# An antibody against a DUF985 protein, one mutation at a time

Let's begin with a proline. It sits in a strand of our target, a DUF985 domain-containing protein from Actinomycetaceae, and our starting antibody Fv surrounds it with aromatic rings. The structures and binding effects we discuss may be plausible, but all are computed and none is measured.

Here is the target: MTDQLDVSTEAIGLVNSLCLEPHPEGGWFRRTWTAPAVVETEGGRRATASAILFLLDQDMEARWHVVRSDELWLWHGPGALEIQFGGTGDAPCNQPETIILGAPQVSTVNEAGTQSASPSPDQAGTPQVPTDAANPVQVLVKAGTWQRTFARDSVALATCVVSPEFTYEDWRLAENV

And here is the starting antibody: VH: EVQLQQSGAELVKPGASVKLSCTASGFTIKYNFIHWVKQRPEKGLEWIGRIFAGYNFIKYDPKFQDKATITADTSSNTAYLQLSSLTSEDTAVYYCAGQLEVIIYYWGQGTTLTVSS VL: DIQMTQSPASLSASVGETVTITCRASGNITNQLAWYQQKQGKSPQLLVYNARTLKDGVPSRFSGSGSGTQYSLKINSLQPEDFGSYYCQHSKEPPWTFGGGTKLEIK

In silico complex, binder last:
């Protein structure tokens, strides 16, 4: 019996329809855009930006990595993406901060423009004030920040924009994290 | 240390098929691409294709798509290259190679295939 | 598919000389280019990746350069062990085609 990765039928379908390839971090990707303009960086000449489609199947990981450029994650769903930030040190920190990209929640607003909580069950004792901190649909990972991403509940698609252009010269994986 | 150990030399007749193997150690093919490369005598290197064994994701150069079949067995950490309907044009050294990042970094020692009547 | 045109196909040079080998890609490969050395009867060995990064252990007399569609490998002060064949390869997208090769021979 072959010990292969357990990839969902939905992920295989998306990989085929979007013409994606395995990514060294994990998951699948395809570069979709490279900007025509060029800038000089410490690592040499780079296009001013690049974009990829990136796919993770349920319970798959984009492993700890760091890039010398800013990276903007743009969520497309259907599953949520859990992105962990491991700081700017020599290795990812032990207590990373976490952001969930996913479907935004629709707030309810009455005629006075006041948001209301929709508790179920009852909110005895402490009123909840709805916040605009529902799932963001995008997040910036600043250059030099360790990052790791999971798709916890179902397959998730994103666009990742890197500026200046992503190159593997500017990228590394953590050894054992 | 990474090693890609290839199967021994083969002498086969035209029209036959052959299956070459490449066993990795220190390098897990379930998580990494293995490439196959052909080199005919006094010719250059020709890329045949690659496999990501964990997803059974395989790509071929179109000119080899009807000649070569790449497979793998993750439990034995071994990739295979099967060549069919052999002709004298298939006489070559065949290399397997391991990809690191987006680079062919590790090379097997090569397997010499001779197709002769 | 992206094709690689490598020149020259053969080159004769003496120990101590400096040589340059070039590769042209039929499309922009965004520095996704590697150079390999193959000595007679041996497997190819990686020298340079990402167009200009030397693999660990490769002598500094080797250098890669270029961008876009034009790339070069320069070997300063040739040593006896540098003679053999050299290949470029792009890794932009499958097929990962090789250049036709350059046979570097002692004069």
């Amino acid at each position: 019996m072959t010990d292969q990765l357990d990839v969902s039928t939905e992920a295989i379908g998306l990989v085929n329809s979007l013409c994606l390839e395995p990514h060294p971090e994990g998951g699948w990707f395809r570069r979709t855009w490279t900007a025509p303009a060029v800038v000089e960086t410490e690592g040499g000449r780079r296009a001013t930006a690049s974009a990829i489609l990136f796919l993770l199947d349920q319970d798959m990981e984009a492993r700890w990595h760091v890039v010398r450029s800013d990276e903007l994650w743009l969520w497309h769903g259907p599953g949520a993406l859990e992105i962990q930030f491991g700081g700017t040190g020599d290795a990812p920190c032990n207590q990373p901060e976490t952001i969930i990209l996913g479907a935004p929640q629709v707030s309810t607003v009455n005629e006075a423009g006041t948001q209301s909580a929709s508790p179920s069950p009852d909110q005895a004792g402490t009123p909840q004030v709805p916040t605009d901190a529902a799932n963001p649909v995008q997040v910036l990972v600043k250059a030099g920040t360790w990052q790791r991403t999971f798709a916890r509940d179902s397959v998730a698609l994103a666009t990742c924009v890197v500026s200046p252009e992503f190159t593997y010269e500017d990228w590394r994986l953590a050894e054992n994290v | 240390e990474v090693q890609l150990q290839q199967s021994g030399a083969e002498l086969v007749k035209p029209g036959a098929s052959v299956k070459l193997s490449c066993t990795a150690s220190g390098f897990t093919i379930k998580y990494n691409f293995i490439h196959w490369v052909k080199q005919r005598p006094e010719k250059g290197l020709e890329w045949i294709g690659r496999i990501f064994a964990g997803y059974n994701f395989i790509k071929y150069d179109p000119k080899f798509q009807d000649k070569a079949t790449i497979t793998a067995d993750t439990s034995s950490n071994t990739a295979y290259l099967q060549l069919s309907s052999l002709t004298s044009e298939d006489t070559a050294v065949y290399y397997c190679a391991g990809q690191l990042e987006v680079i062919i970094y590790y090379w097997g020692q090569g397997t010499t295939l001779t197709v002769s009547s | 598919d992206i094709q690689m045109t490598q020149s020259p196909a053969s080159l004769s040079a003496s120990v101590g000389e400096t040589v340059t080998i070039t590769c042209r890609a039929s499309g922009n490969i965004t520095n996704q280019l590697a150079w390999y050395q193959q000595k007679q009867g041996k497997s190819p060995q990686l020298l340079v990746y990402n167009a200009r990064t030397l693999k660990d252990g490769v002598p500094s007399r080797f250098s890669g350069s270029g961008s876009g569609t034009q790339y070069s490998l320069k070997i300063n002060s040739l040593q006896p062990e540098d003679f053999g064949s050299y290949y470029c390869q792009h890794s932009k997208e499958p097929p990962w085609t090789f250049g036709g090769g350059t046979k570097l021979e002692i004069k």

Numbering runs sequentially along each chain, without an antibody numbering scheme. Our proline is target P22, and the rings are heavy-chain F33, F52, Y55 and F57. Next door, target E21 forms a salt bridge with heavy-chain R50. The heavy-chain backbone hydrogen-bonds to Q4 and L5 near the target's N-terminus, while heavy-chain V102 rests against target Y168.

Each step makes one mutation in the best design so far and is judged against that design.

## 1. Heavy-chain K30H

Heavy-chain K30H gives a worse binder, by prediction. This CDR-H1 lysine forms a salt bridge with target D3, hydrogen-bonds to its backbone, and lies against D3 and L5. With histidine, the complex cannot be modelled reliably. Histidine is shorter and mostly uncharged, so it probably cannot do the same work. We keep the lysine.

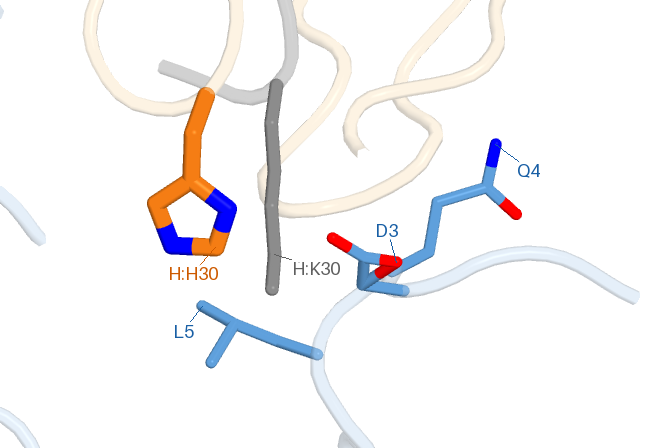
Heavy-chain K30H near target D3, Q4 and L5, with the old side chain in gray, the new one in orange and target residues in blue. These views use one predicted model apiece and draw its polar contacts as dashes; the text follows the consensus of the predictions, so the two can differ.

## 2. Light-chain N50T

Relative to the best design so far, light-chain N50T seems to disfavor the computed complex. The asparagine, in CDR-L2, only grazes target E169, and the threonine variant has no dependable placement. A branched side chain might disturb the loop, but so faint a contact explains little. Asparagine stays.

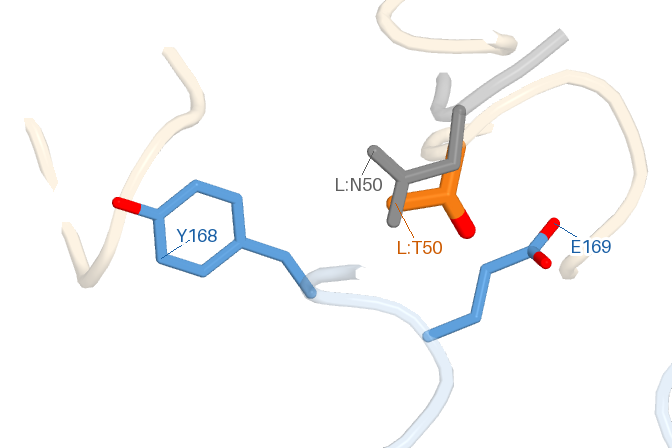
Light-chain N50T beside target Y168 and E169.

## 3. Light-chain T30K

Light-chain T30K is a probable impairment of predicted binding. The CDR-L1 threonine has no consistent contact with the target, yet lysine leaves the docking uncertain. The contacts offer no explanation, and we set the mutation aside.

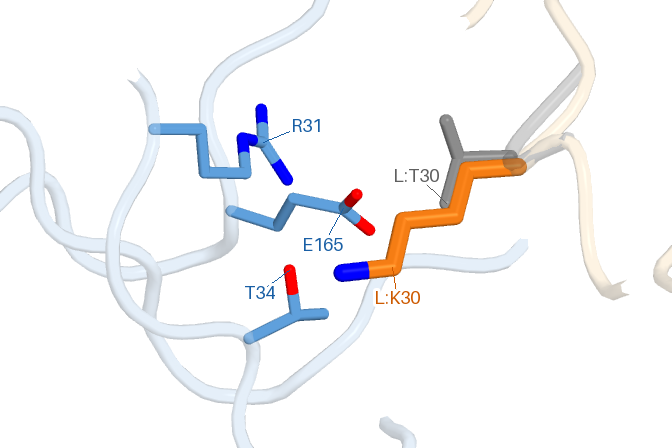
Light-chain T30K, overlaid on the earlier pose, with target R31, T34 and E165.

## 4. Heavy-chain Y55H

Now we evaluate heavy-chain Y55H, and the result is predicted to bind more loosely. This CDR-H2 tyrosine nestles among target L5, V7, P22, W28 and M60, a hydrophobic patch well suited to a large ring. Histidine yields no trustworthy complex, presumably because its smaller, more polar ring covers that patch poorly. Tyrosine remains.

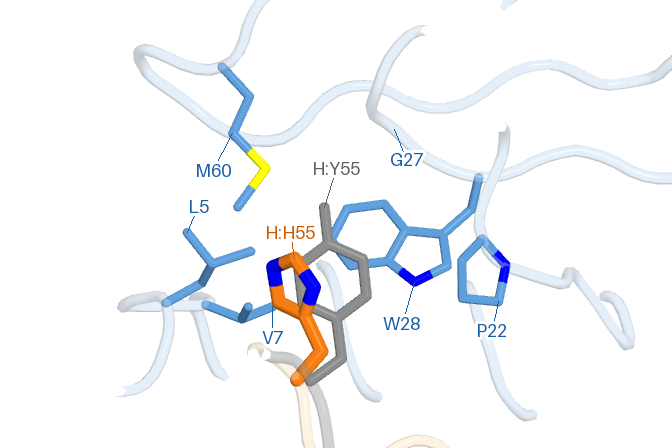
Heavy-chain Y55H, overlaid on the earlier pose, among target L5, V7, P22, G27, W28 and M60.

## 5. Light-chain P94Y

Under light-chain P94Y, predicted affinity goes up. The CDR-L3 proline leans against target E21 but has no hydrogen bond to offer. Tyrosine keeps the contact and adds that bond. A hydroxyl is a natural partner for a carboxylate, which likely accounts for the gain. This becomes the best design so far.

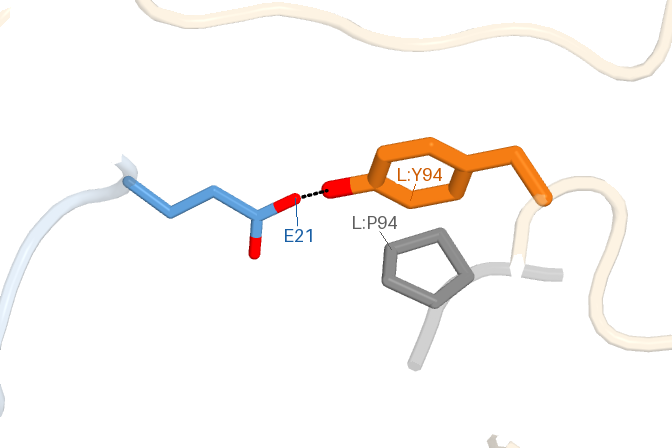
Light-chain P94Y beside target E21.

## 6. Heavy-chain F57Y

Heavy-chain F57Y brings essentially no change in computed binding. Phenylalanine in CDR-H2 lies across target E21 and P22, and tyrosine does the same. The ring apparently does the work, and the hydroxyl finds no hydrogen bond to the target. We stay with phenylalanine.

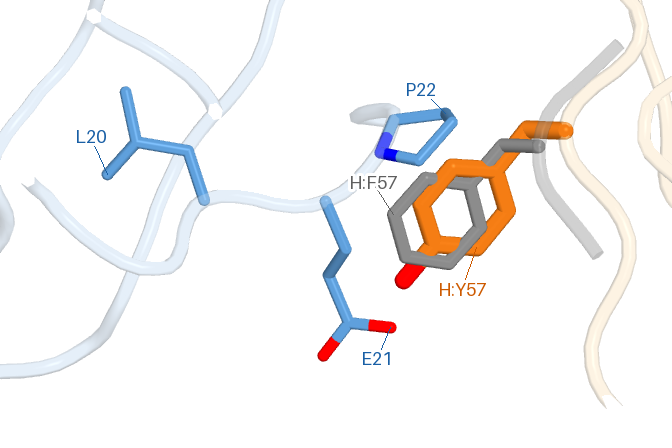
Heavy-chain F57Y near target L20, E21 and P22.

## 7. Heavy-chain F57L

Against the best design so far, heavy-chain F57L seems to strongly disfavor the modelled complex. Where phenylalanine covers target E21 and P22, leucine leaves us without a credible arrangement. Since tyrosine is tolerated, we can infer that hydrophobicity alone is insufficient: this spot appears to want a broad, flat ring, a familiar partner for proline. Phenylalanine stays.

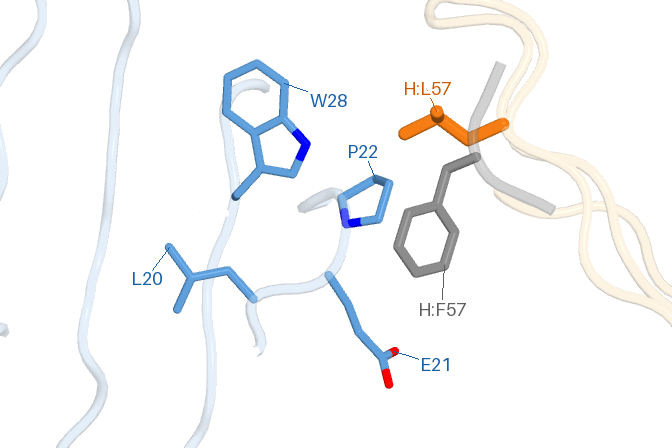
Heavy-chain F57L near target L20, E21, P22 and W28.

## 8. Heavy-chain N56D

Heavy-chain N56D is a probable impairment, and a large one in the prediction. The CDR-H2 asparagine just brushes target Q4; with aspartate, the antibody's position becomes uncertain. The two are nearly the same shape, so suspicion falls on the new negative charge or the lost amide donor, though the contacts cannot settle it. We retain asparagine.

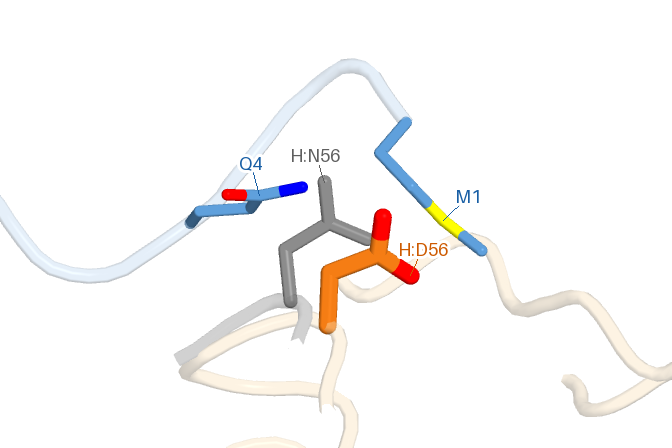
Heavy-chain N56D beside target M1 and Q4.

## 9. Heavy-chain Y55H

We evaluate heavy-chain Y55H again, now alongside light-chain Y94, and the result is expected to bind far more loosely. In this background, the tyrosine touches target L5, P22, G27, W28 and M60 and hydrogen-bonds to the G27 backbone. Histidine again gives no reliable model. It plausibly lacks both the surface for the patch and the reach for that bond, so we keep tyrosine.

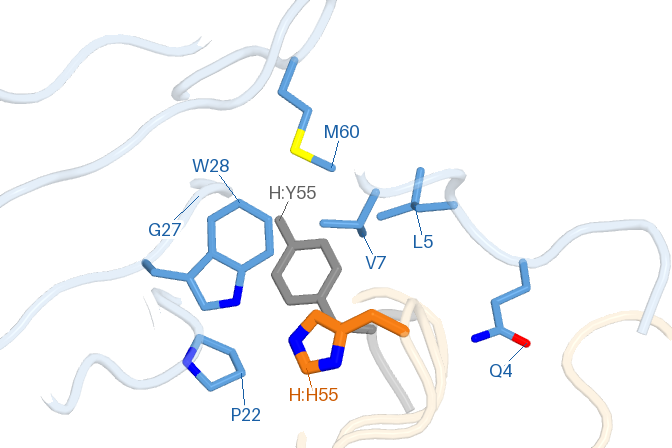
Heavy-chain Y55H, overlaid on the earlier pose, with target L5, V7, P22, G27, W28 and M60.

## 10. Heavy-chain E101N

Under heavy-chain E101N, computed affinity goes down sharply. This CDR-H3 glutamate rests against target Y168 and W171, and the asparagine variant cannot be placed with confidence. A shorter side chain may fail to reach those rings, but we remove length and charge together, so either could matter. Glutamate stays.

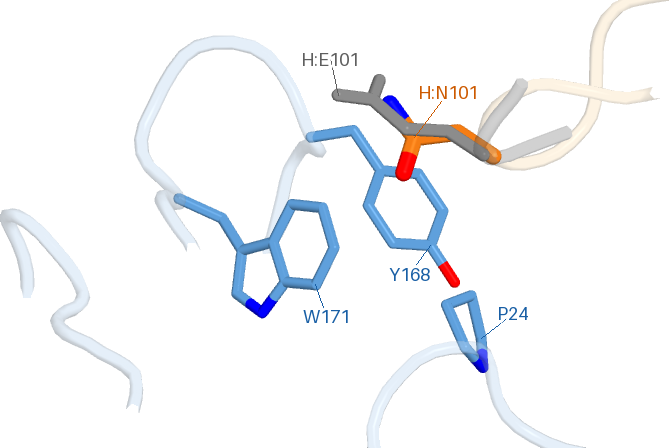
Heavy-chain E101N, overlaid on the earlier pose, near target P24, Y168 and W171.

## 11. Heavy-chain G54A

Heavy-chain G54A gives a much better binder, by prediction. Glycine and alanine make the same backbone-to-backbone hydrogen bond from CDR-H2 to target L5, so the differences lie elsewhere. The pose shifts, heavy-chain Y31 and Y55 both gain contact with target G26, and heavy-chain K30 recovers its salt bridge to target D3, which had lapsed since the start.

Alanine restricts a backbone more than glycine does, so it may steady the loop in a shape that seats its neighbors better. We carry it forward.

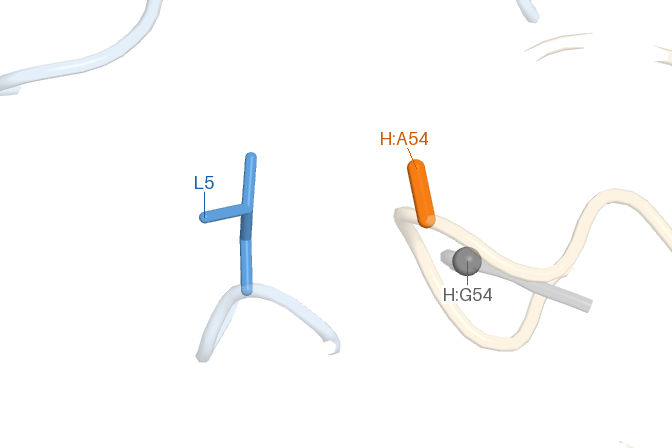
Heavy-chain G54A beside target L5.

## 12. Heavy-chain F57Y

Relative to this new best design, heavy-chain F57Y seems to leave the predicted complex about as favorable. Tyrosine preserves phenylalanine's contacts with target E21 and P22 and also reaches W28, while heavy-chain Y55 loses touch with target G26. Those changes may cancel. Again either ring serves, and we keep phenylalanine.

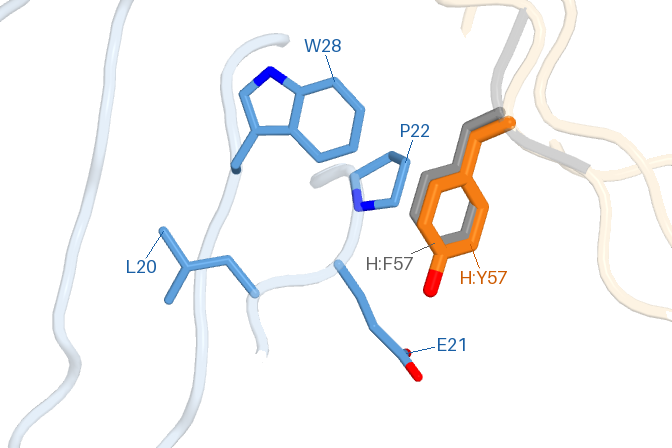
Heavy-chain F57Y near target L20, E21, P22 and W28.

## 13. Heavy-chain A54K

Heavy-chain A54K is a probable impairment, and a severe one as modelled. The backbone hydrogen bond to target L5 disappears, and lysine only skims target D3, without forming a salt bridge. Heavy-chain Y31 and Y55 both lose target G26. The position appears to accommodate a methyl group but not a long, charged chain. Alanine remains.

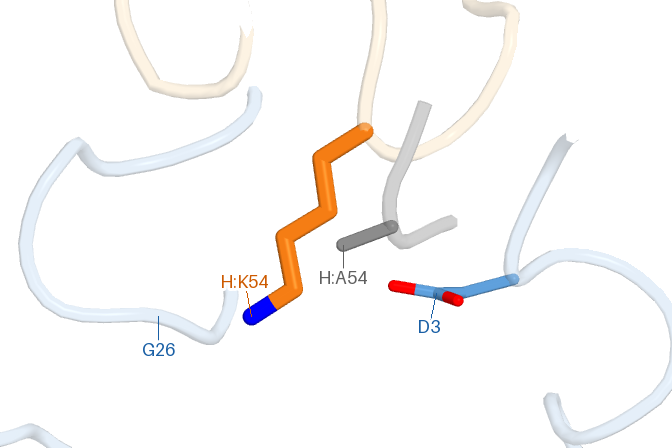
Heavy-chain A54K with target D3 and G26.

## 14. Heavy-chain A53H

Next we evaluate heavy-chain A53H, and the result is a far looser binder in the calculation. The CDR-H2 alanine hydrogen-bonds through its backbone to target Q4. Histidine keeps that bond, adds one to target D3 and presses against Q4. Heavy-chain N56 also gains a hydrogen bond and contact with Q4.

But the pose shifts, separating heavy-chain Y31 from target G26 and heavy-chain Y55 from target V7. The larger side chain may buy polar bonds at the terminus at the expense of the central fit. We keep alanine.

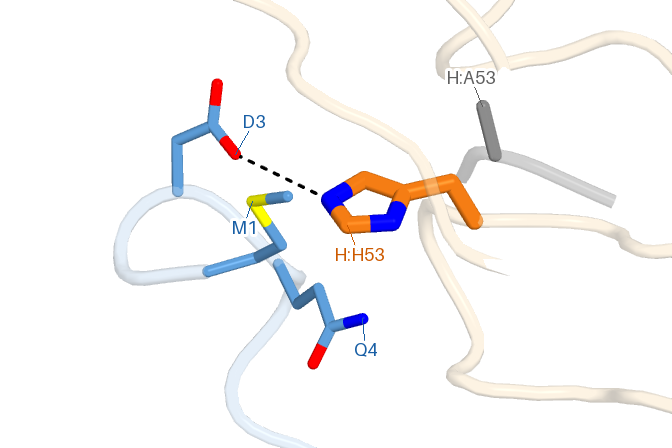
Heavy-chain A53H beside target M1, D3 and Q4.

## 15. Light-chain Q32E

Under light-chain Q32E, expected affinity goes up. Neither glutamine nor glutamate at this CDR-L1 position makes a lasting contact with the target, and heavy-chain K30 even loses its salt bridge to target D3. The contacts do not explain the gain, though longer-range electrostatics or loop shape might. We adopt the mutation.

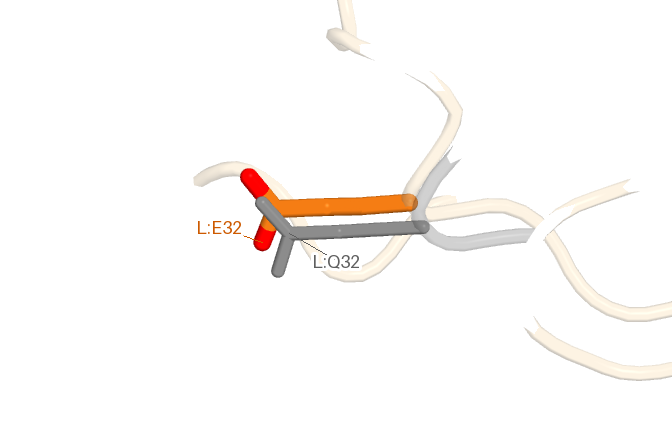
Light-chain Q32E, with no target residue close enough to be drawn.

## 16. Heavy-chain N56Y

Heavy-chain N56Y gives a worse binder, as computed. Asparagine now sits against target Q4, and tyrosine does too, with no new partner for its extra bulk. Taken with the aspartate result, this suggests that a small, neutral amide suits the position. Asparagine stays.

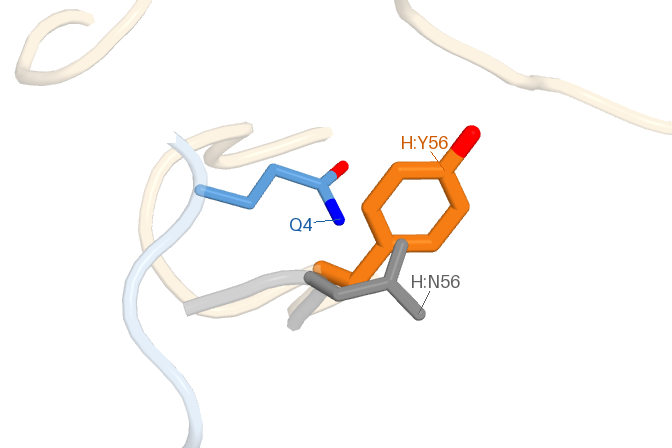
Heavy-chain N56Y beside target Q4.

## 17. Heavy-chain Y31D

Relative to the best design so far, heavy-chain Y31D seems to strongly disfavor the predicted complex. The CDR-H1 tyrosine lies against target G26 and R63. Aspartate could in principle pair with arginine, but it holds no stable contact with the target. The pose shifts, and heavy-chain F52 and Y55 lose target H23 and G27, respectively. The ring probably helps seat its neighbors, so we keep it.

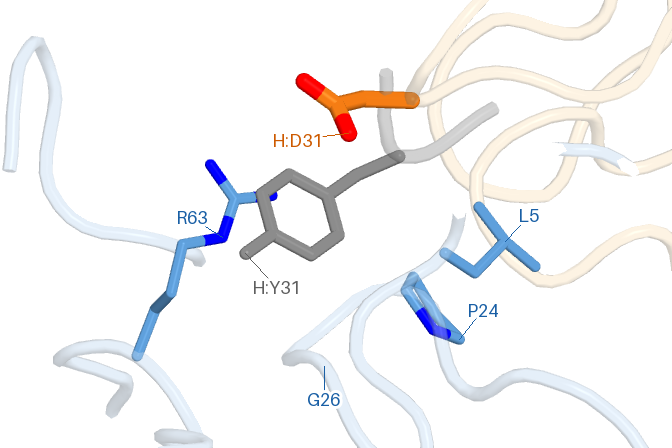
Heavy-chain Y31D near target L5, P24, G26 and R63.

## What this target wants

The best design overall comes from step 15 and combines heavy-chain G54A with light-chain Q32E + P94Y. Its interface is modelled with confidence, and it is predicted to bind far better than the start.

Here is its sequence: VH: EVQLQQSGAELVKPGASVKLSCTASGFTIKYNFIHWVKQRPEKGLEWIGRIFAAYNFIKYDPKFQDKATITADTSSNTAYLQLSSLTSEDTAVYYCAGQLEVIIYYWGQGTTLTVSS VL: DIQMTQSPASLSASVGETVTITCRASGNITNELAWYQQKQGKSPQLLVYNARTLKDGVPSRFSGSGSGTQYSLKINSLQPEDFGSYYCQHSKEYPWTFGGGTKLEIK

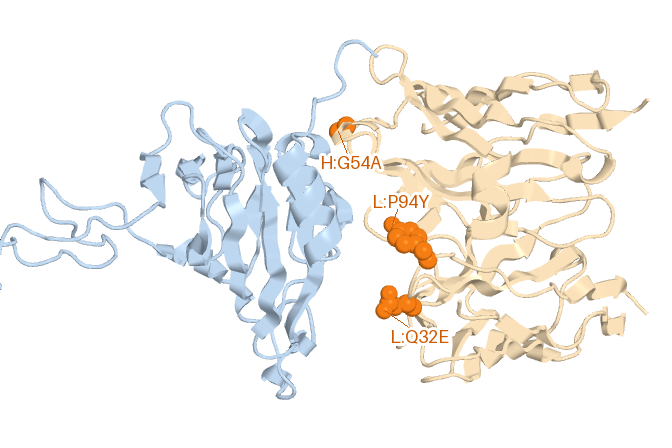
The final complex, with the target in pale blue, the antibody in pale orange and side chains that differ from the start as orange spheres.

So we return to our proline. The predictions favor aromatic rings around target P22: heavy-chain Y55 filling the hydrophobic patch and bonding to the target's G27 backbone, phenylalanine or tyrosine at heavy-chain 57, and heavy-chain Y31 against target G26 and R63. Heavy-chain F33 and F52 also touch the proline, though we never vary them.

At target E21, they favor a hydrogen-bond donor, light-chain Y94, alongside the untested salt bridge from heavy-chain R50. Along the target's N-terminus, they favor heavy-chain K30, alanines at heavy-chain 53 and 54, and a neutral amide at heavy-chain 56. Heavy-chain E101 is worth keeping beside target Y168. Light-chain E32, T30 and N50 are preferred for reasons the contacts leave open.

The predictions argue against replacing heavy-chain Y31, Y55 or F57 with smaller side chains, adding bulk at heavy-chain 53 or 56, going beyond a methyl to lysine at 54, or placing aspartate at 56. Above all, they favor a well-seated aromatic cluster over extra hydrogen bonds at its edge.